User: The lone tryptophan of a DUF4920 domain-containing protein from Bacteroidota lies where an 86-residue, three-helix minibinder is modelled to sit.

Target: MKKIGSIALLALFFASCASTDQMGGSGSEDLGKSYGPIKVDPSKAISVESMLKKYEGKSGEMEVTFEGNLSEVCSKAGCWVNVDKGNGETFMVRFKDHFTIPPDTKVNTGAYLHGVLFRDTISVEMLRHFAEDAGKSPAEIEKITEPKYELGFTADGITLKK

Starting binder: GPLTSMDRLEIMAEEDEAYLEANFAGTELGRRALRIIRRIRELYAILNRLRSPEQRRRYEELIMRTYSYFNKVEDEVMEEAARAAQ

In silico complex, binder last:
């Protein structure tokens, strides 16, 4: 075995380390525009799956930076998005102090978001209104007796991926 | 002051209701969309009377969730109309 191979391995190791360190801010080449009062730090972002696992069993607000895909964008005013949980379900992100993103942002755009995750409650009264509006029968509506708990997120920063 | 995104959304809810009433009130799906947008306007009427920041925030969230549901029904209305035109 030639000693040149050992030196080459050492040089590749140093170059790899330097490149990895400089690229530690994942998604920096992916970054499009940022919105909201807080500039999101992509290097702090965790996956939606990891975020939801960390929030499991918690109550109250959890401050977090996460990376996710926008399954819906408010096409009217850009005032909320829905984010894919990875299981076919979504959760709603609203924007602190009513900042907006472009209403024509494409569905499935990736994004980095900073803000607070929380558990939202939809009252029995509102669930019954939704069922009535959907055309459900009185018998179906009477079966709605428990509030529904859903995830909510209030973002103070979002950076769209290109 | 300038209009917030929630103020703009309220204006658009008024426009959405008028559009659906004029064009889609004759279908079951259109009438469902109308019930939902009218619910959104009822929630705005409540929001506009509330003073507590926390209660206002809760109603803004209800409005946003209801509007997200409305958008899905509106898409179905537009798809139904597109199929009928074929």

How should I read the edits?

Reply: Every structure and outcome here is computed, with no experimental confirmation. Each variant is compared with the incumbent, the best design so far. Edited residues are the binder's, and the partners they touch are the target's.

User: Loop residue Thr4 touches His98, and Arg32 in helix 2 touches Ala134. True or false: Thr4→Leu + Arg32→Ile weakens binding.

Reply: True, predicted binding is much weaker. No reliable pose emerges, so neither edit can be singled out.

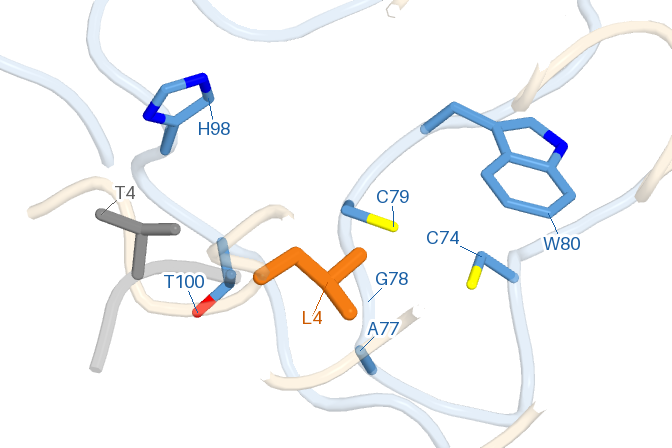
Thr4→Leu overlaid on the incumbent's pose near target Trp80 and His98, with the old side chain gray, the new orange and target residues blue. The close-ups each come from a single predicted structure, whose polar contacts are dashed; the text counts only contacts that most of the models share.

User: Glu17 in helix 1 and Glu54 in helix 3 lack steady partners, while Leu62 in helix 3 meets Met126. Does Glu17→Asp + Glu54→Arg + Leu62→Tyr hurt or help?

Reply: It helps in the prediction and becomes the incumbent. Tyr62 reaches Ile122, Met126 and Phe130, Arg54 forms a salt bridge with Asp120, and Asp17 stays free. The ring may cover that hydrophobic patch better, though the new charge pair could also contribute.

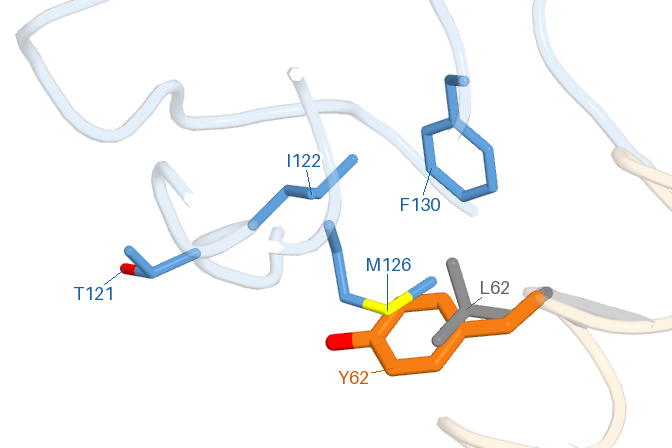
Leu62→Tyr beside target Ile122, Met126 and Phe130, with the old binder overlaid on the new pose.

User: In helix 3, Lys72 forms a salt bridge with target Glu72, and Glu74 with Lys76. What's the verdict on Lys72→Tyr + Glu74→Ser?

Reply: Unfavourable, with far weaker predicted binding. Neither replacement finds a steady partner, so losing the charge pairs is the likely cost.

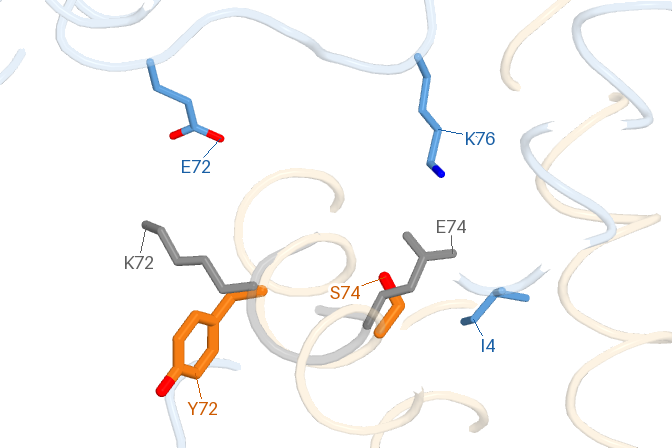
Lys72→Tyr + Glu74→Ser with target Glu72 and Lys76.

User: In helix 3, Arg57 pairs with target Glu61 and Asp120 and lies against Arg94 and Phe118. Arg65 pairs with Glu150 and touches Phe130. Should I worry about Arg57→Tyr + Arg65→Gln?

Reply: Yes, binding is predicted to worsen sharply. Tyr57 keeps the packing and hydrogen-bonds to Arg94 and Thr154, while Gln65 touches Met92 and Phe130. These contacts apparently cannot replace the lost salt bridges, which include binder Arg54's.

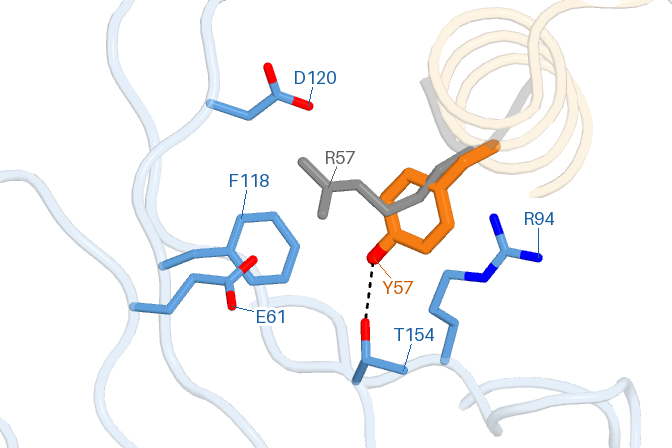
Arg57→Tyr among target Arg94, Phe118, Asp120 and Thr154.

User: In helix 1, Met6 touches His98, and Leu9 touches Lys76, Ala77 and Cys79. Is Met6→Val + Leu9→Phe + Arg57→His, which also replaces that bridging arginine, predicted to strengthen or weaken binding?

Reply: It is predicted to weaken it greatly. Val6 still meets His98, but Phe9 loses its partners and His57 keeps only Arg94. Lost loop packing and lost charge pairing may both matter.

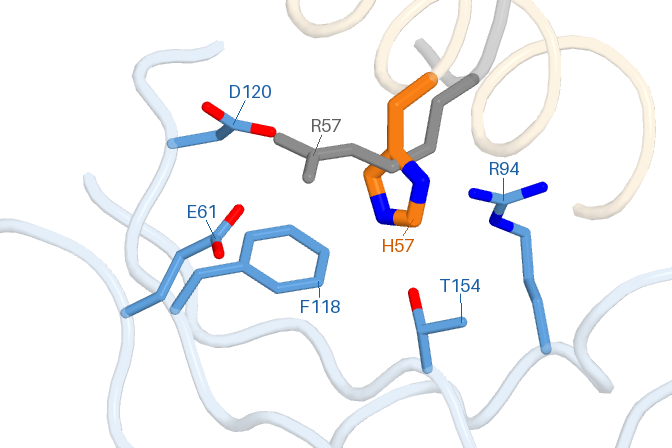
Arg57→His among target Glu61, Arg94, Phe118 and Asp120.

User: Met6 rests on His98, and Asp16, also in helix 1, pairs with Lys76. What happens to affinity with Met6→Phe + Asp16→Leu?

Reply: Predicted affinity rises, and both edits carry forward. Phe6 stays on His98, Leu16 only grazes Lys76, and binder Asn71 gains a hydrogen bond to that lysine. An aromatic ring may suit the histidine, while the new bond may offset the lost salt bridge.

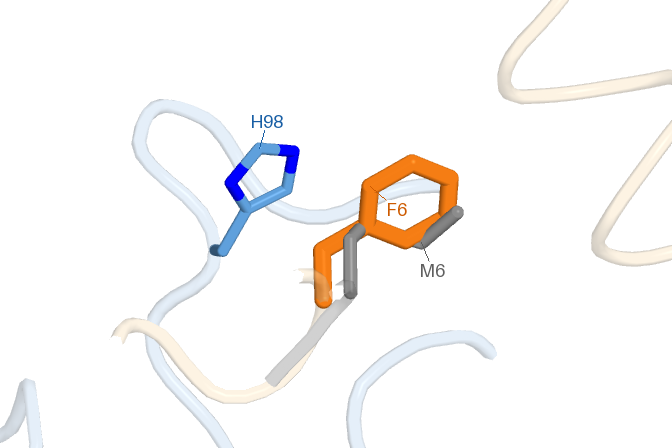
Met6→Phe beside target His98.

User: Arg8 and Phe24 in helix 1 have no steady partners, while Met64 in helix 3 nestles against Trp80, Met92 and Arg94. True or false: Arg8→His + Phe24→Thr + Met64→Trp weakens binding.

Reply: True, modelled binding weakens. The pose shifts, with Trp64 on Cys79, Trp80 and Met92, His8 on Ser16, and Thr24 free. Tryptophan may be too bulky here, but its effect is not isolated.

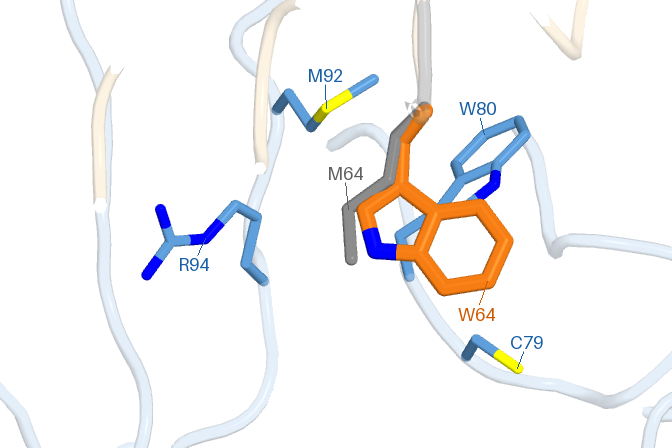
Met64→Trp among target Cys79, Trp80, Met92 and Arg94.

User: Asn23 in helix 1 is free, Tyr62 covers the Met126 patch, and Tyr69 in helix 3 touches Phe130, Asp133 and Ala134. Does Asn23→Asp + Tyr62→Thr + Tyr69→Phe hurt or help?

Reply: It hurts badly in the prediction, leaving no dependable pose. Losing the ring at 62 or the hydroxyl at 69 could loosen the fit against the target's helix.

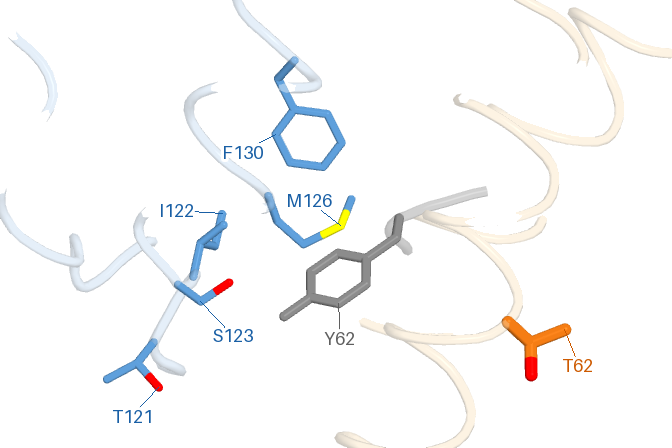
Tyr62→Thr overlaid on the incumbent's pose near target Ile122, Met126 and Phe130.

User: Neither Arg8 nor Ala85, at the end of helix 3, steadily touches the target. What's the verdict on Arg8→Met + Ala85→Ser?

Reply: Neutral. Predicted binding is about the same, and the incumbent stays. Both replacements also lack partners, which probably explains it.

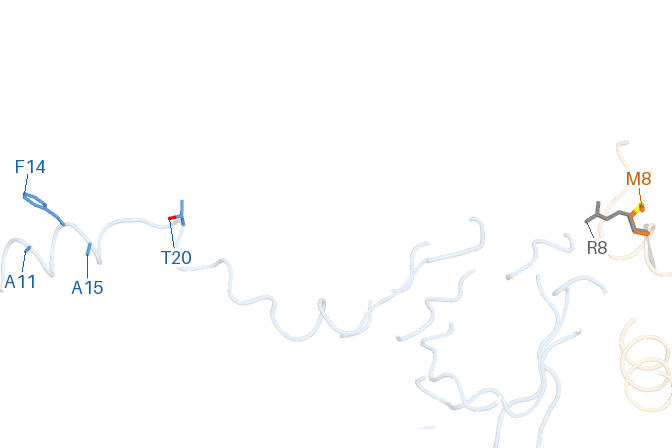
Arg8→Met with target Ala11, Phe14 and Ala15.

User: Arg39 in helix 2 hydrogen-bonds to His129 and pairs with Glu132 and Asp133. Arg58 in helix 3 pairs with Asp120, and Asn23 is free. Might Asn23→Trp + Arg39→Asn + Arg58→Lys wreck binding?

Reply: Yes, binding is expected to be far worse. Trp23 stays free and Lys58 keeps the Asp120 bridge, but Asn39 only hydrogen-bonds to Asp133. A short, neutral side chain probably serves those acids poorly.

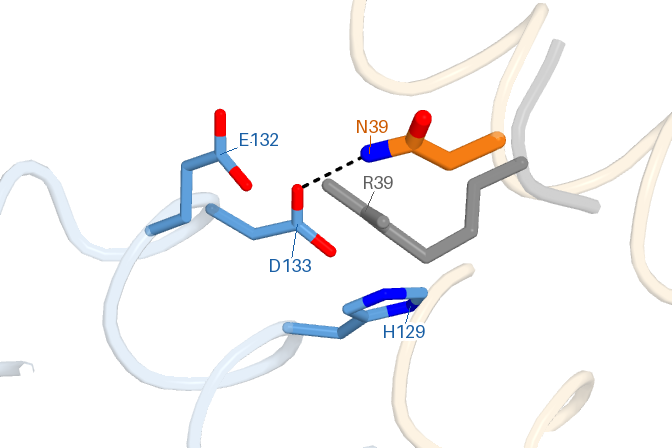
Arg39→Asn beside target His129, Glu132 and Asp133.

User: Phe24 is free, Arg57 bridges to target acids, and Met64 sits on Trp80. Does Phe24→Leu + Arg57→Ala + Met64→Lys strengthen or weaken binding?

Reply: It is predicted to weaken it severely. The binder shifts, Leu24 stays free, Ala57 keeps only Arg94, and Lys64 merely brushes Phe13 and Phe14. A positive charge likely fits poorly between Trp80, Met92 and Arg94.

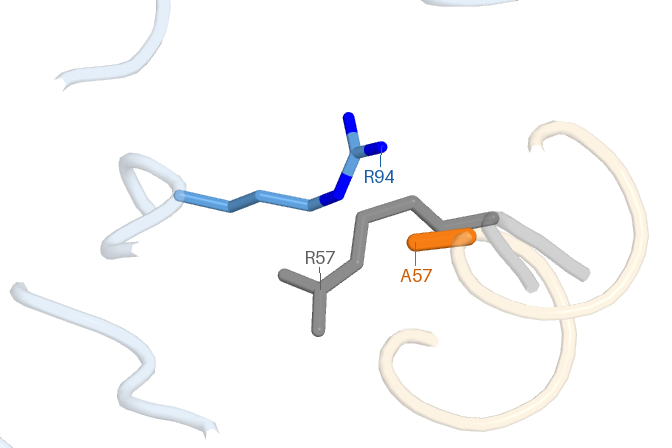
Arg57→Ala beside target Arg94, with the old binder overlaid on the new pose.

User: Arg8 and Asn23 lack partners, unlike the salt-bridged Arg57. What happens to affinity with Arg8→Ile + Asn23→Asp + Arg57→Asn?

Reply: Computed affinity falls steeply. In a shifted pose, Asn57 hydrogen-bonds to Arg94, Asp23 skims Ser6 and Ile8 stays free. Losing the salt bridges and the packing against Phe118 may be responsible.

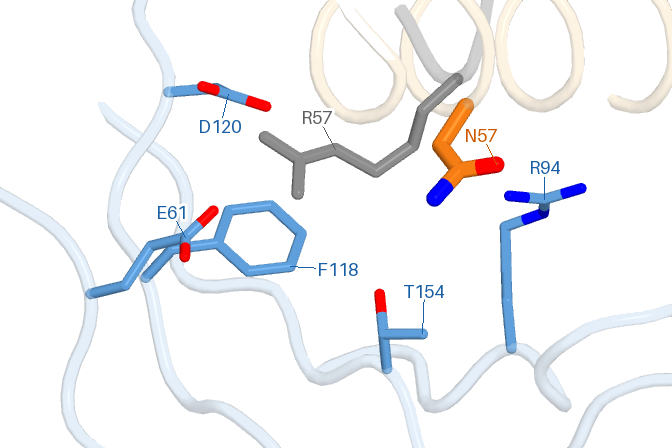
Arg57→Asn among target Arg94, Phe118 and Asp120.

User: Glu60 in helix 3 pairs with Arg94 and hydrogen-bonds to His98, while Arg65 pairs with Glu150. True or false: Glu60→Lys + Arg65→His weakens binding.

Reply: True, it is predicted to be far weaker, with no trustworthy pose. Lysine could repel Arg94, and the mostly neutral histidine is probably a poor partner for Glu150.

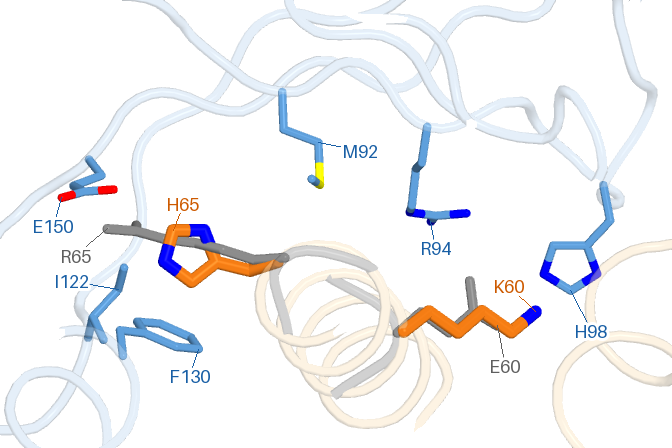
Glu60→Lys + Arg65→His overlaid on the incumbent's pose near target Arg94, His98 and Glu150.

User: Leu9 touches Ala77 and Cys79, and Arg65 meets Phe130 and Glu150. Does Leu9→Phe + Arg65→Phe hurt or help?

Reply: It greatly hurts predicted binding. The placement is uncertain, but a ring at 9 may crowd the target's loop, and one at 65 cannot form a salt bridge.

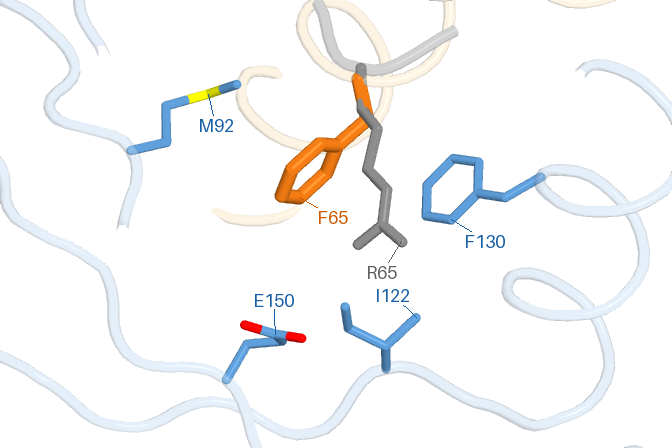
Arg65→Phe with target Met92, Phe130 and Glu150.

User: Asn23 is free, Arg65 pairs with Glu150, and Phe70 in helix 3 leans on Lys76. What's the verdict on Asn23→Ile + Arg65→Lys + Phe70→Tyr?

Reply: Unfavourable, with much weaker modelled binding and no settled pose to explain it. Lysine keeps the charge, so arginine's reach and shape may matter, though the other edits could be to blame.

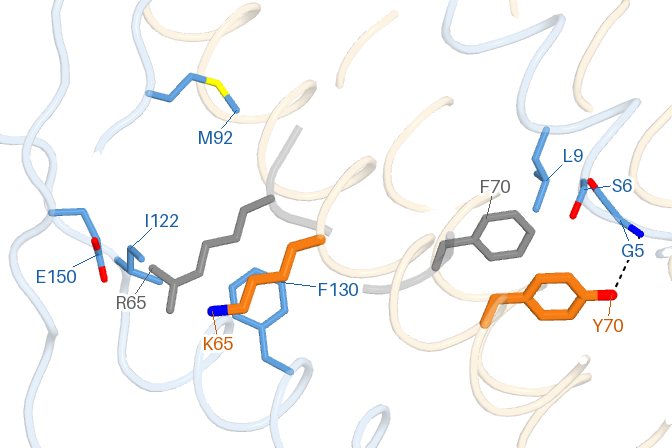
Arg65→Lys + Phe70→Tyr with target Ser6, Met92, Phe130 and Glu150.

User: Besides its salt bridges, Arg57 touches Arg94 and Phe118, as does the binder's Glu61 one turn along. Should I worry about Arg57→Val + Glu61→Phe?

Reply: No, it is predicted to enhance binding, and both edits are kept. Val57 touches Arg94, while Phe61 spreads across Met92, Arg94, Phe118 and Gly152. Covering this largely nonpolar strand surface plausibly outweighs the lost bridges, although neither edit appears alone.

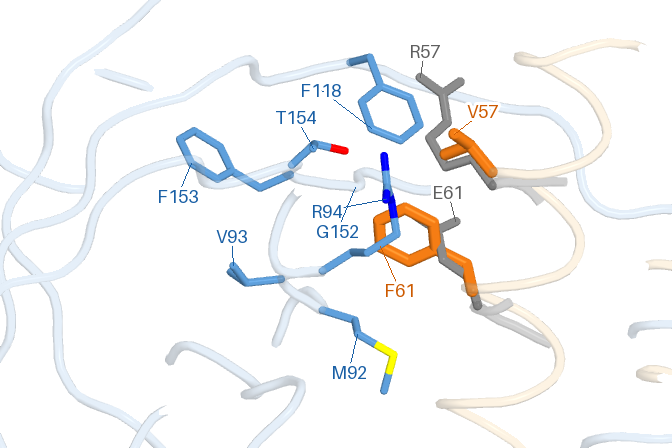
Arg57→Val + Glu61→Phe among target Met92, Arg94, Phe118 and Gly152.

User: Which design comes out best?

Reply: The one carrying Met6→Phe + Asp16→Leu + Glu17→Asp + Glu54→Arg + Arg57→Val + Glu61→Phe + Leu62→Tyr, predicted to bind far better than the start.

Final binder: GPLTSFDRLEIMAEELDAYLEANFAGTELGRRALRIIRRIRELYAILNRLRSPRQRVRYEFYIMRTYSYFNKVEDEVMEEAARAAQ

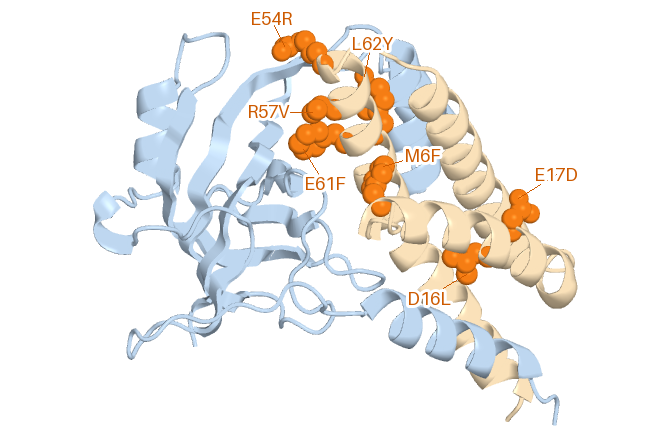
The final complex, with the target pale blue, the binder pale orange and side chains that differ from the start as orange spheres.

User: What does this target want from a binder?

Reply: The predictions favour a hydrophobic face on helix 3: Phe61 and Met64 on the target's strands around Met92 and Trp80, and Tyr62 and Tyr69 on its helix around Phe130. From helix 1, Phe6 and Leu9 cover the target's loops. Around these they favour matched charges, with binder Arg39 facing Glu132 and Asp133, Glu60 facing Arg94, Arg65 facing Glu150, and Glu74 facing Lys76.

Because the edits come in groups, each position's role is an inference. Still, the predictions disfavour variants that replace Arg65, shorten Arg39 or Tyr62, reverse the charge at 60, or put phenylalanine at 9 or lysine or tryptophan at 64. They favour giving up a salt bridge only where new packing or bonding appears to repay it.